# Shaping a minibinder against a bacterial BolA-like protein

A histidine sits on a loop between a helix and a strand of our target, a bacterial BolA-like protein. Nearby runs a helical surface that mixes lysines with leucine, tyrosine and another histidine. Facing this site is a helical minibinder of 91 residues.

Target sequence: MSLYSEIIDSLNKSIDPENIFLENESAMHNVPPDSETHFKLVIVADDFIGMSKLNRHKVIYKTLSEIMKKIHALSIQAFTKDEYKSNPIILNSPDCSKKHP

Starting binder sequence: SLLKAMLAGLKKAEKKKGFQEDLEDLIFLFRADVKMAKRKKDPAIRLEIVRQLAVQFAEYLRDLGDNYGLDPTAAMREFQKVVREAFRAVQ

Predicted starting complex, target first:
Amino acid sequence: MSLYSEIIDSLNKSIDPENIFLENESAMHNVPPDSETHFKLVIVADDFIGMSKLNRHKVIYKTLSEIMKKIHALSIQAFTKDEYKSNPIILNSPDCSKKHP
Amino acid sequence: SLLKAMLAGLKKAEKKKGFQEDLEDLIFLFRADVKMAKRKKDPAIRLEIVRQLAVQFAEYLRDLGDNYGLDPTAAMREFQKVVREAFRAVQ
Repeated sequence: MSLYSEIIDSLNKSIDPENIFLENESAMHNVPPDSETHFKLVIVADDFIGMSKLNRHKVIYKTLSEIMKKIHALSIQAFTKDEYKSNPIILNSPDCSKKHP
Repeated sequence: SLLKAMLAGLKKAEKKKGFQEDLEDLIFLFRADVKMAKRKKDPAIRLEIVRQLAVQFAEYLRDLGDNYGLDPTAAMREFQKVVREAFRAVQ
């Protein structure tokens, strides 16, 4: 099973997400072809209501604890439904879409 | 009244304590993630991971400030020192 699939499966088992968007960003880094080392996660779930973004990070890292040992980086944007609805352009994080100067 | 002023002062002190505790937790988690990055053999990969963590955790620090209604400027300067240490450690 790919790490991409493992991340999706683990998140769906532990969190009741409205949406998951997961992008393998490894090709933006100097790594071998077909690597699964850098991911961007956008996750929308009302399970996050009342949680700081730090606490959402902790929940996601706990959920993915074994997978985090196998990858280099996971960029996380975790929203409630209301937060996501109010800020749809947040999916285009400057860090992930920005070309290096 | 004096009592009302004392209660407001205690509430403000408790809010600062909660923020400081969460700031310490944030820095601890950042450092733990930096330790994981040090496992990578390629220094370019280590530096990129630390850069991404720094951006991500700076956002979390701003969120903590918003949640507590506190100005995060001093905490951000403290975090920036921790980030500089992390970059040196993974070179």

Every structure and binding effect here is inferred by computation, not observed in an experiment. Each candidate makes one or two replacements in the template, the best binder up to that point. Replacements are always in the binder, and target residues are identified as such.

1. Does changing leucine 26 to alanine and glutamate 59 to aspartate damage binding? It doesn't; predicted binding improves. On the binder's first helix, Ala26 still rests against target Leu54, and on the second, Asp59 keeps the salt bridge to target Lys53. The binder shifts, giving up some contacts while its Asp33 gains a hydrogen bond to target Tyr61. Shorter side chains may let it settle more comfortably, though this pairing cannot separate their effects. Both enter the template.

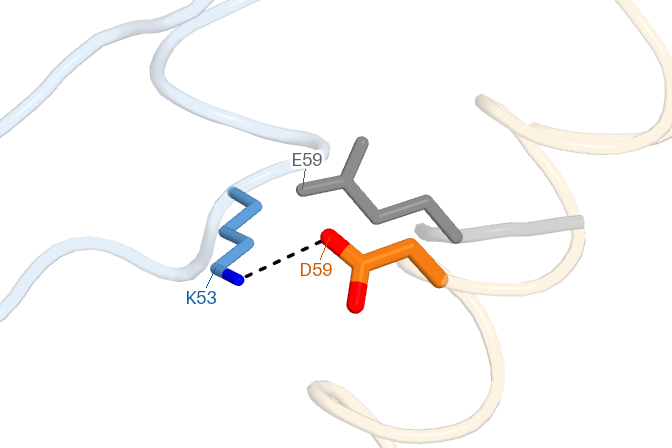
Glutamate 59 to aspartate beside target Lys53, with the old side chain gray, the new one orange and the target blue. The close-ups each come from a single predicted structure, whose polar contacts are dashed; only those that persist from model to model count as bonds in the text.

2. Can you tell whether lysine 40 to aspartate harms the interface? It likely benefits binding, and by a wide margin. Lys40, in a binder loop, touches and hydrogen-bonds to target His72. Asp40 does both and adds a hydrogen bond to target His38, while binder Met36 settles against target Ile71, His72 and Ala73. A short carboxylate plausibly suits the two histidines better than a long, positive side chain. Asp40 is carried forward.

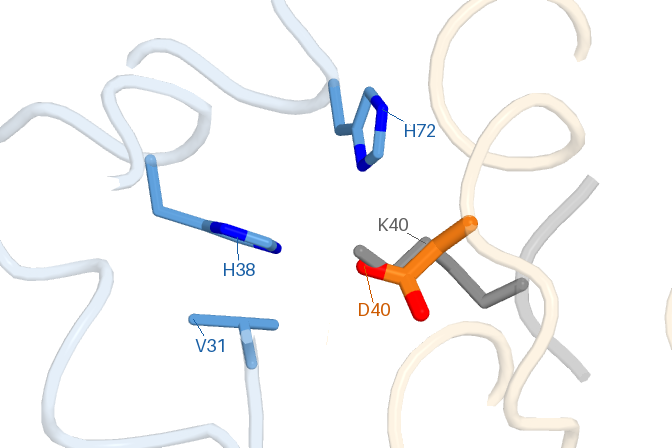
Lysine 40 to aspartate, with target Val31, His38 and His72.

3. Briefly, what does isoleucine 45 to valine do for binding? Next to nothing, the prediction says. Both side chains reach from the second helix to lie against target His29, so isoleucine's extra carbon seems dispensable. The template keeps Ile45.

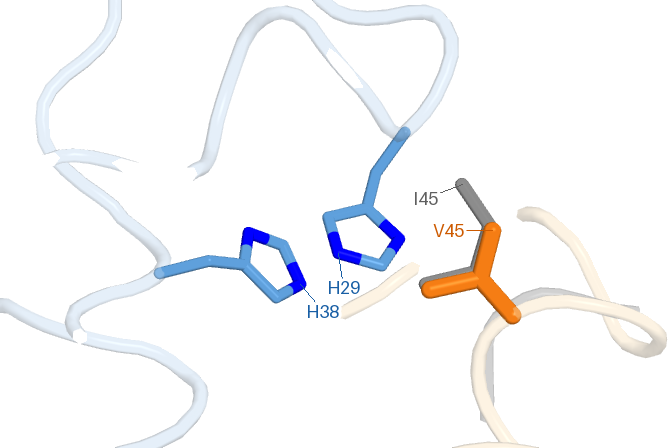
Isoleucine 45 to valine, near target His29 and His38.

4. Does returning aspartate 59 to glutamate strengthen or weaken the complex? As modelled, it does neither. Either acid forms the salt bridge with target Lys53. This hints that Ala26 matters more in the first candidate's gain, although the template has changed since then. Asp59 stays.

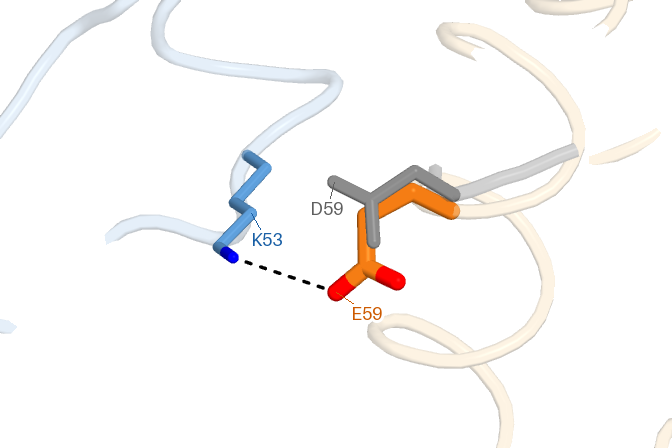
Aspartate 59 to glutamate, beside target Lys53.

5. How is binding affected by aspartate 33 to serine together with alanine 37 to lysine? Negatively, in the prediction. On the first helix, Ser33 keeps the hydrogen bond to target Tyr61 but stops packing against it. Where Ala37 only grazes target His72, Lys37 bonds to that residue's backbone and touches target Ala73. Meanwhile, binder Met36 loses its hold on target Ile71, His72 and Ala73. The lost packing may outweigh the new contacts, and neither replacement is kept.

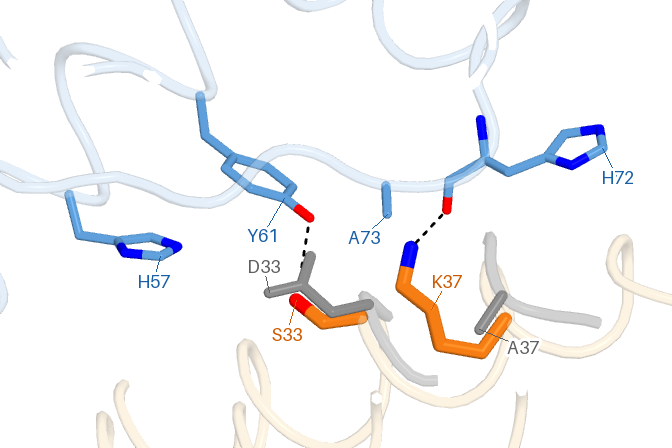
Aspartate 33 to serine and alanine 37 to lysine, with target His57, Tyr61, His72 and Ala73.

6. How would binding shift with arginine 39 to valine and aspartate 63 to glutamine? It would likely weaken sharply. In the template, Arg39 ends the first helix and hydrogen-bonds to the backbone of target Met68, Lys69 and Ile71, which valine's side chain cannot do. Asp63, on the second helix, bonds to the backbone of target Lys53. The candidate cannot be placed reliably on the target, so its contacts are unknown, and it is dropped.

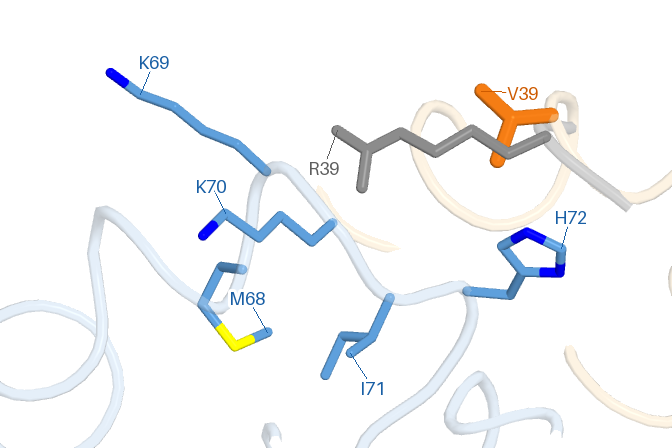
Arginine 39 to valine, overlaid on the template's pose beside target Met68 through His72.

7. Is binding damaged by alanine 26 to arginine plus arginine 39 to alanine? It is; predicted binding suffers badly. A large, charged residue replaces the small one facing target Leu54, while position 39 loses the group that bonds to the target backbone. Either could hurt, but no trustworthy arrangement of the complex emerges to show how. The template stands.

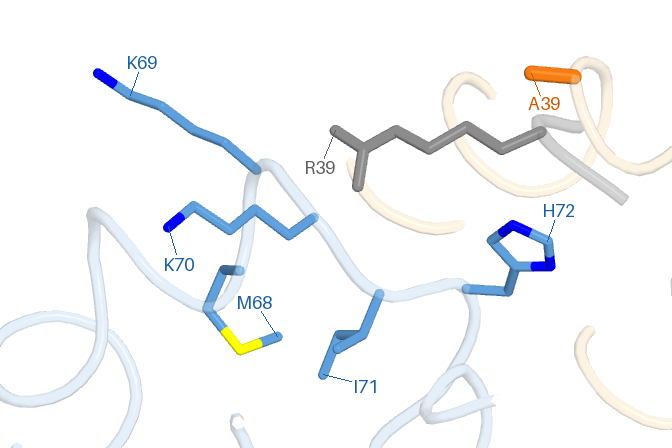
Arginine 39 to alanine, superimposed on the template's pose near target Met68 through His72.

8. Can we say whether isoleucine 45 to asparagine harms the interface? Binding likely holds. Asn45 still leans on target His29 and adds a hydrogen bond to it, and binder Asp42 gains one to target Asn30. These bonds may only repay the cost of taking polar groups out of water. Ile45 remains.

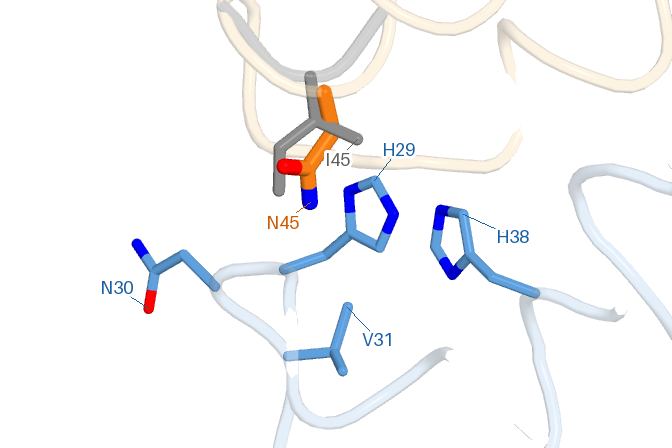
Isoleucine 45 to asparagine, among target His29, Asn30, Val31 and His38.

9. In short, what do aspartate 40 to glycine and phenylalanine 57 to tyrosine mean for binding? No net effect is expected. Gly40 gives up the hydrogen bonds to target His38 and His72. On the second helix, Tyr57 keeps phenylalanine's contact with target His57 and adds a hydrogen bond, while binder Ala37 gains a backbone-to-backbone bond with target His72. Gains may offset losses, so glycine alone is not shown to be harmless. Neither replacement is adopted.

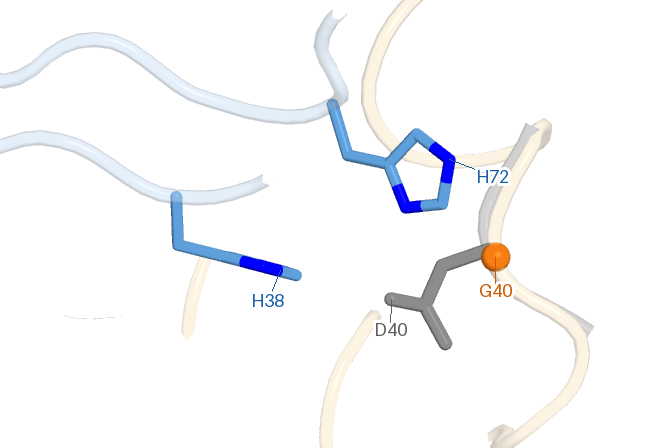
Aspartate 40 to glycine, with target His38 and His72.

10. Does arginine 39 to phenylalanine, paired with aspartate 63 to leucine, strengthen or weaken the complex? It greatly weakens the modelled complex. Neither hydrophobic side chain can supply the original hydrogen bonds, from Arg39 to the backbone around target Lys69 or from Asp63 to that of target Lys53. This explanation rests on chemistry alone, since the binder's placement is uncertain. The template is unchanged.

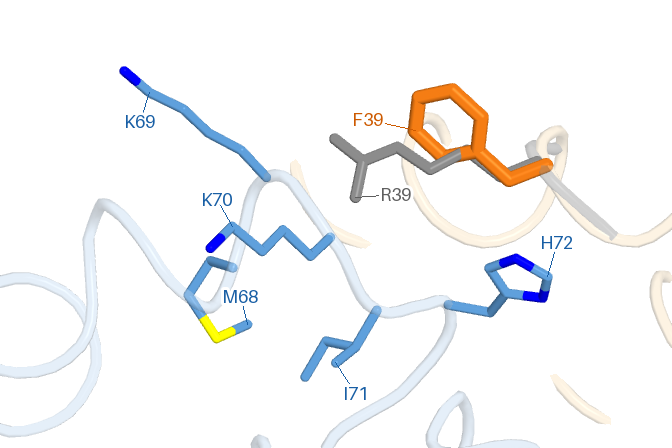
Arginine 39 to phenylalanine, laid over the template's pose beside target Met68 through His72.

11. How is binding affected by isoleucine 45 to threonine? Hardly at all, by computation. Threonine is branched like isoleucine, though smaller and more polar, and it preserves the contact with target His29. The backbone bond between binder Ala37 and target His72 reappears without evident benefit. Ile45 is retained.

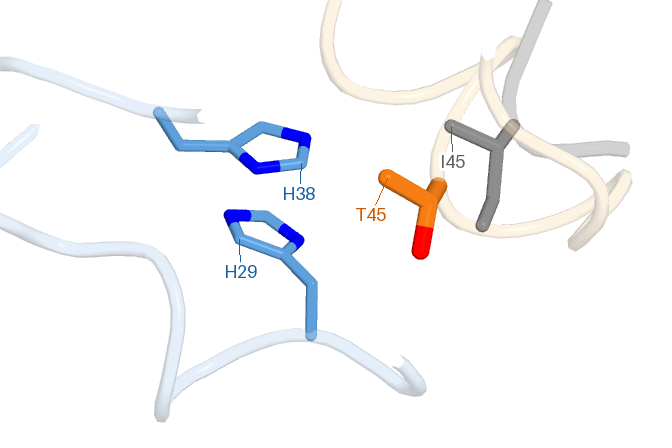
Isoleucine 45 to threonine, near target His29 and His38.

12. How would binding shift if the binder took on aspartate 22 to leucine and arginine 39 to glycine? It would probably weaken. Position 22, on the first helix, only brushes target Leu54 either way. Gly39 loses arginine's bonds to the target backbone, and binder Asp40 loses its hydrogen bond to target His72. New contacts from the binder's N-terminal end to target Ser14 and Asp47 apparently fail to compensate. Both replacements are left behind.

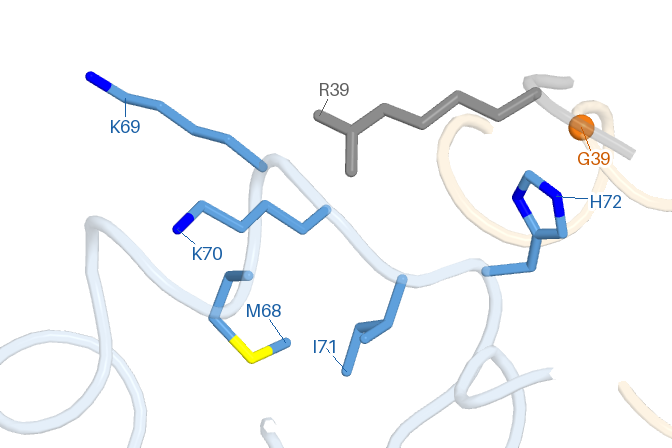
Arginine 39 to glycine, with target Met68 through His72.

13. Does arginine 39 to tryptophan damage binding? It does; computed binding suffers. Trp39 still lies against target His72, but the bonds to the backbone of target Met68, Lys69 and Ile71 disappear. This candidate isolates position 39, and it suggests that bulk cannot substitute for arginine's fan of hydrogen-bond donors. Arg39 stays.

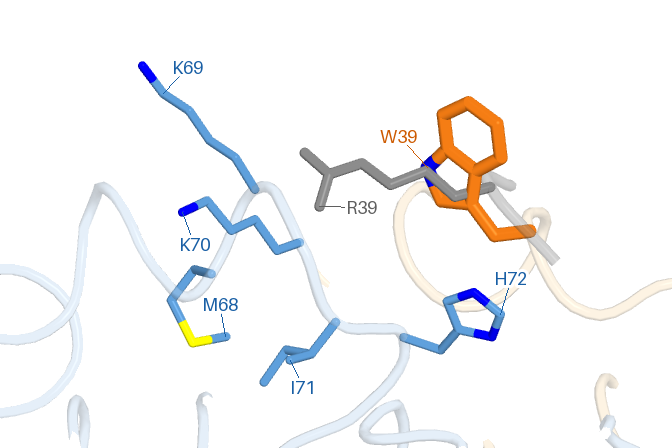
Arginine 39 to tryptophan, with target Met68 through His72.

14. Would you expect aspartate 25 to isoleucine to harm the interface? No, binding likely holds. This first-helix position trades a salt bridge with target Lys58 for hydrophobic contact with target Leu54, and hydrogen bonds to target His57 and His72 appear elsewhere. The exchange looks roughly even, and the template keeps Asp25.

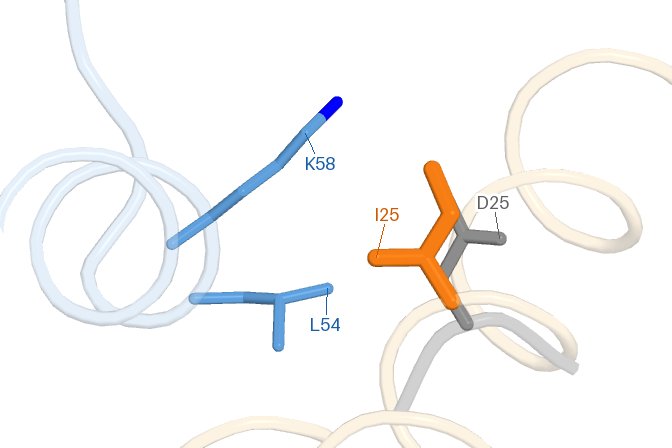
Aspartate 25 to isoleucine, beside target Leu54 and Lys58.

15. Briefly, what does tyrosine 60 to leucine do to binding? Little change is predicted. From the second helix, Leu60 covers target Lys53, Leu54 and His57 as tyrosine does, but lacks its hydrogen bond to the histidine. Packing may be the main job here, or new contacts, such as binder Leu29 against target Tyr61, may make up the difference. Tyr60 remains.

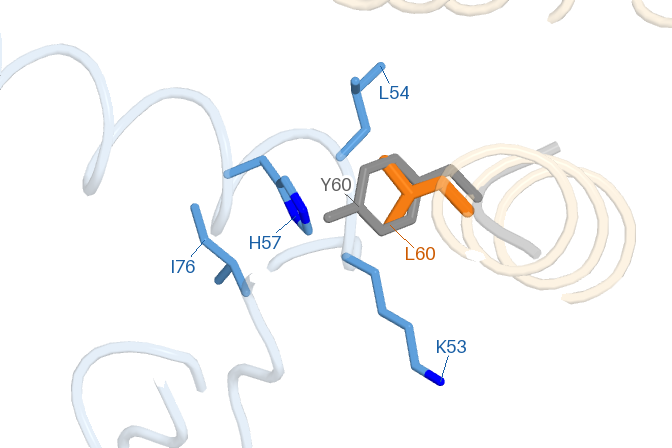
Tyrosine 60 to leucine, among target Lys53, Leu54, His57 and Ile76.

16. Does aspartate 33 to methionine strengthen or weaken the complex? It is predicted to strengthen it. Met33 gives up the hydrogen bond to target Tyr61 but nestles against both that ring and target His57. Binder Leu29 joins it on the same pair, and Ala37 forms its backbone bond with target His72. A flexible, nonpolar side chain seems to suit these rings, consistent with the poorer showing of the Ser33 candidate, which keeps only the hydrogen bond there. Met33 enters the template.

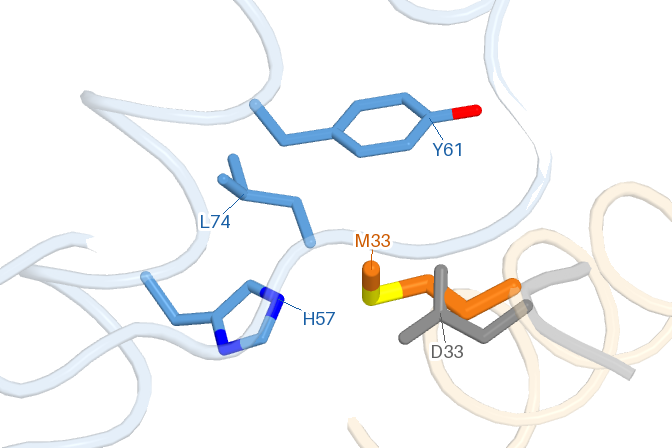
Aspartate 33 to methionine, with target His57, Tyr61 and Leu74.

17. How is binding affected by aspartate 63 to glutamate? As modelled, it isn't, really. Glu63 keeps the packing and backbone hydrogen bond at target Lys53 and also reaches target Ser52. Elsewhere, binder Ala32 meets target Tyr61, while Met33 slips off target His57. Either acid appears to serve, and Asp63 stays.

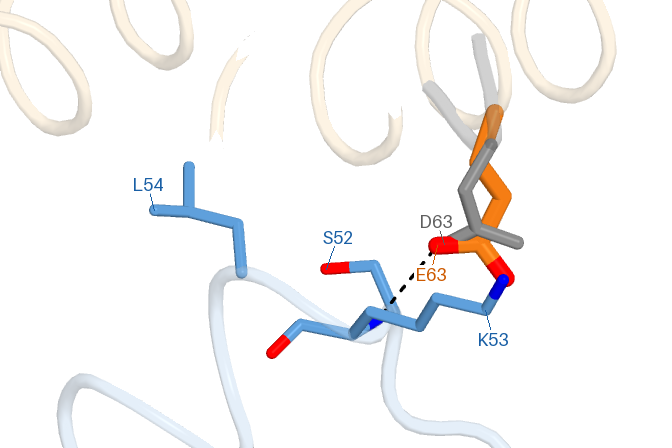
Aspartate 63 to glutamate, near target Ser52, Lys53 and Leu54.

The best design overall is candidate 16, which ranks far above the start in predicted binding. It carries leucine 26 to alanine, aspartate 33 to methionine, lysine 40 to aspartate and glutamate 59 to aspartate, and its interface is modelled with confidence.

Final binder sequence: SLLKAMLAGLKKAEKKKGFQEDLEDAIFLFRAMVKMAKRDKDPAIRLEIVRQLAVQFADYLRDLGDNYGLDPTAAMREFQKVVREAFRAVQ

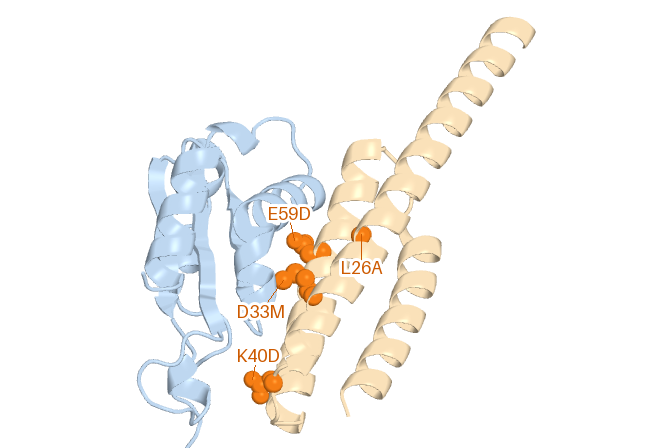
The whole final complex, with the target pale blue, the binder pale orange and side chains that differ from the start as orange spheres.

So what does this target want? Around its His72 loop, the predictions favor precise polar contacts: binder Arg39 donating hydrogen bonds to the backbone, and Asp40 engaging target His38 and His72, with binder Met36 packed alongside. Over target His57 and Tyr61, they favor nonpolar cover from binder Met33, supported by Leu29 and Phe57. Near target Lys53 and Leu54, the preferred binder has a small Ala26, an acid of either length at 59 and 63, and tyrosine or leucine at 60.

Binder position 45 accepts every side chain tried, and position 25 can trade charge for packing. The predictions argue against lysine at 40, against combining Ser33 with Lys37, and above all against replacing Arg39, since every candidate without it is expected to bind less well.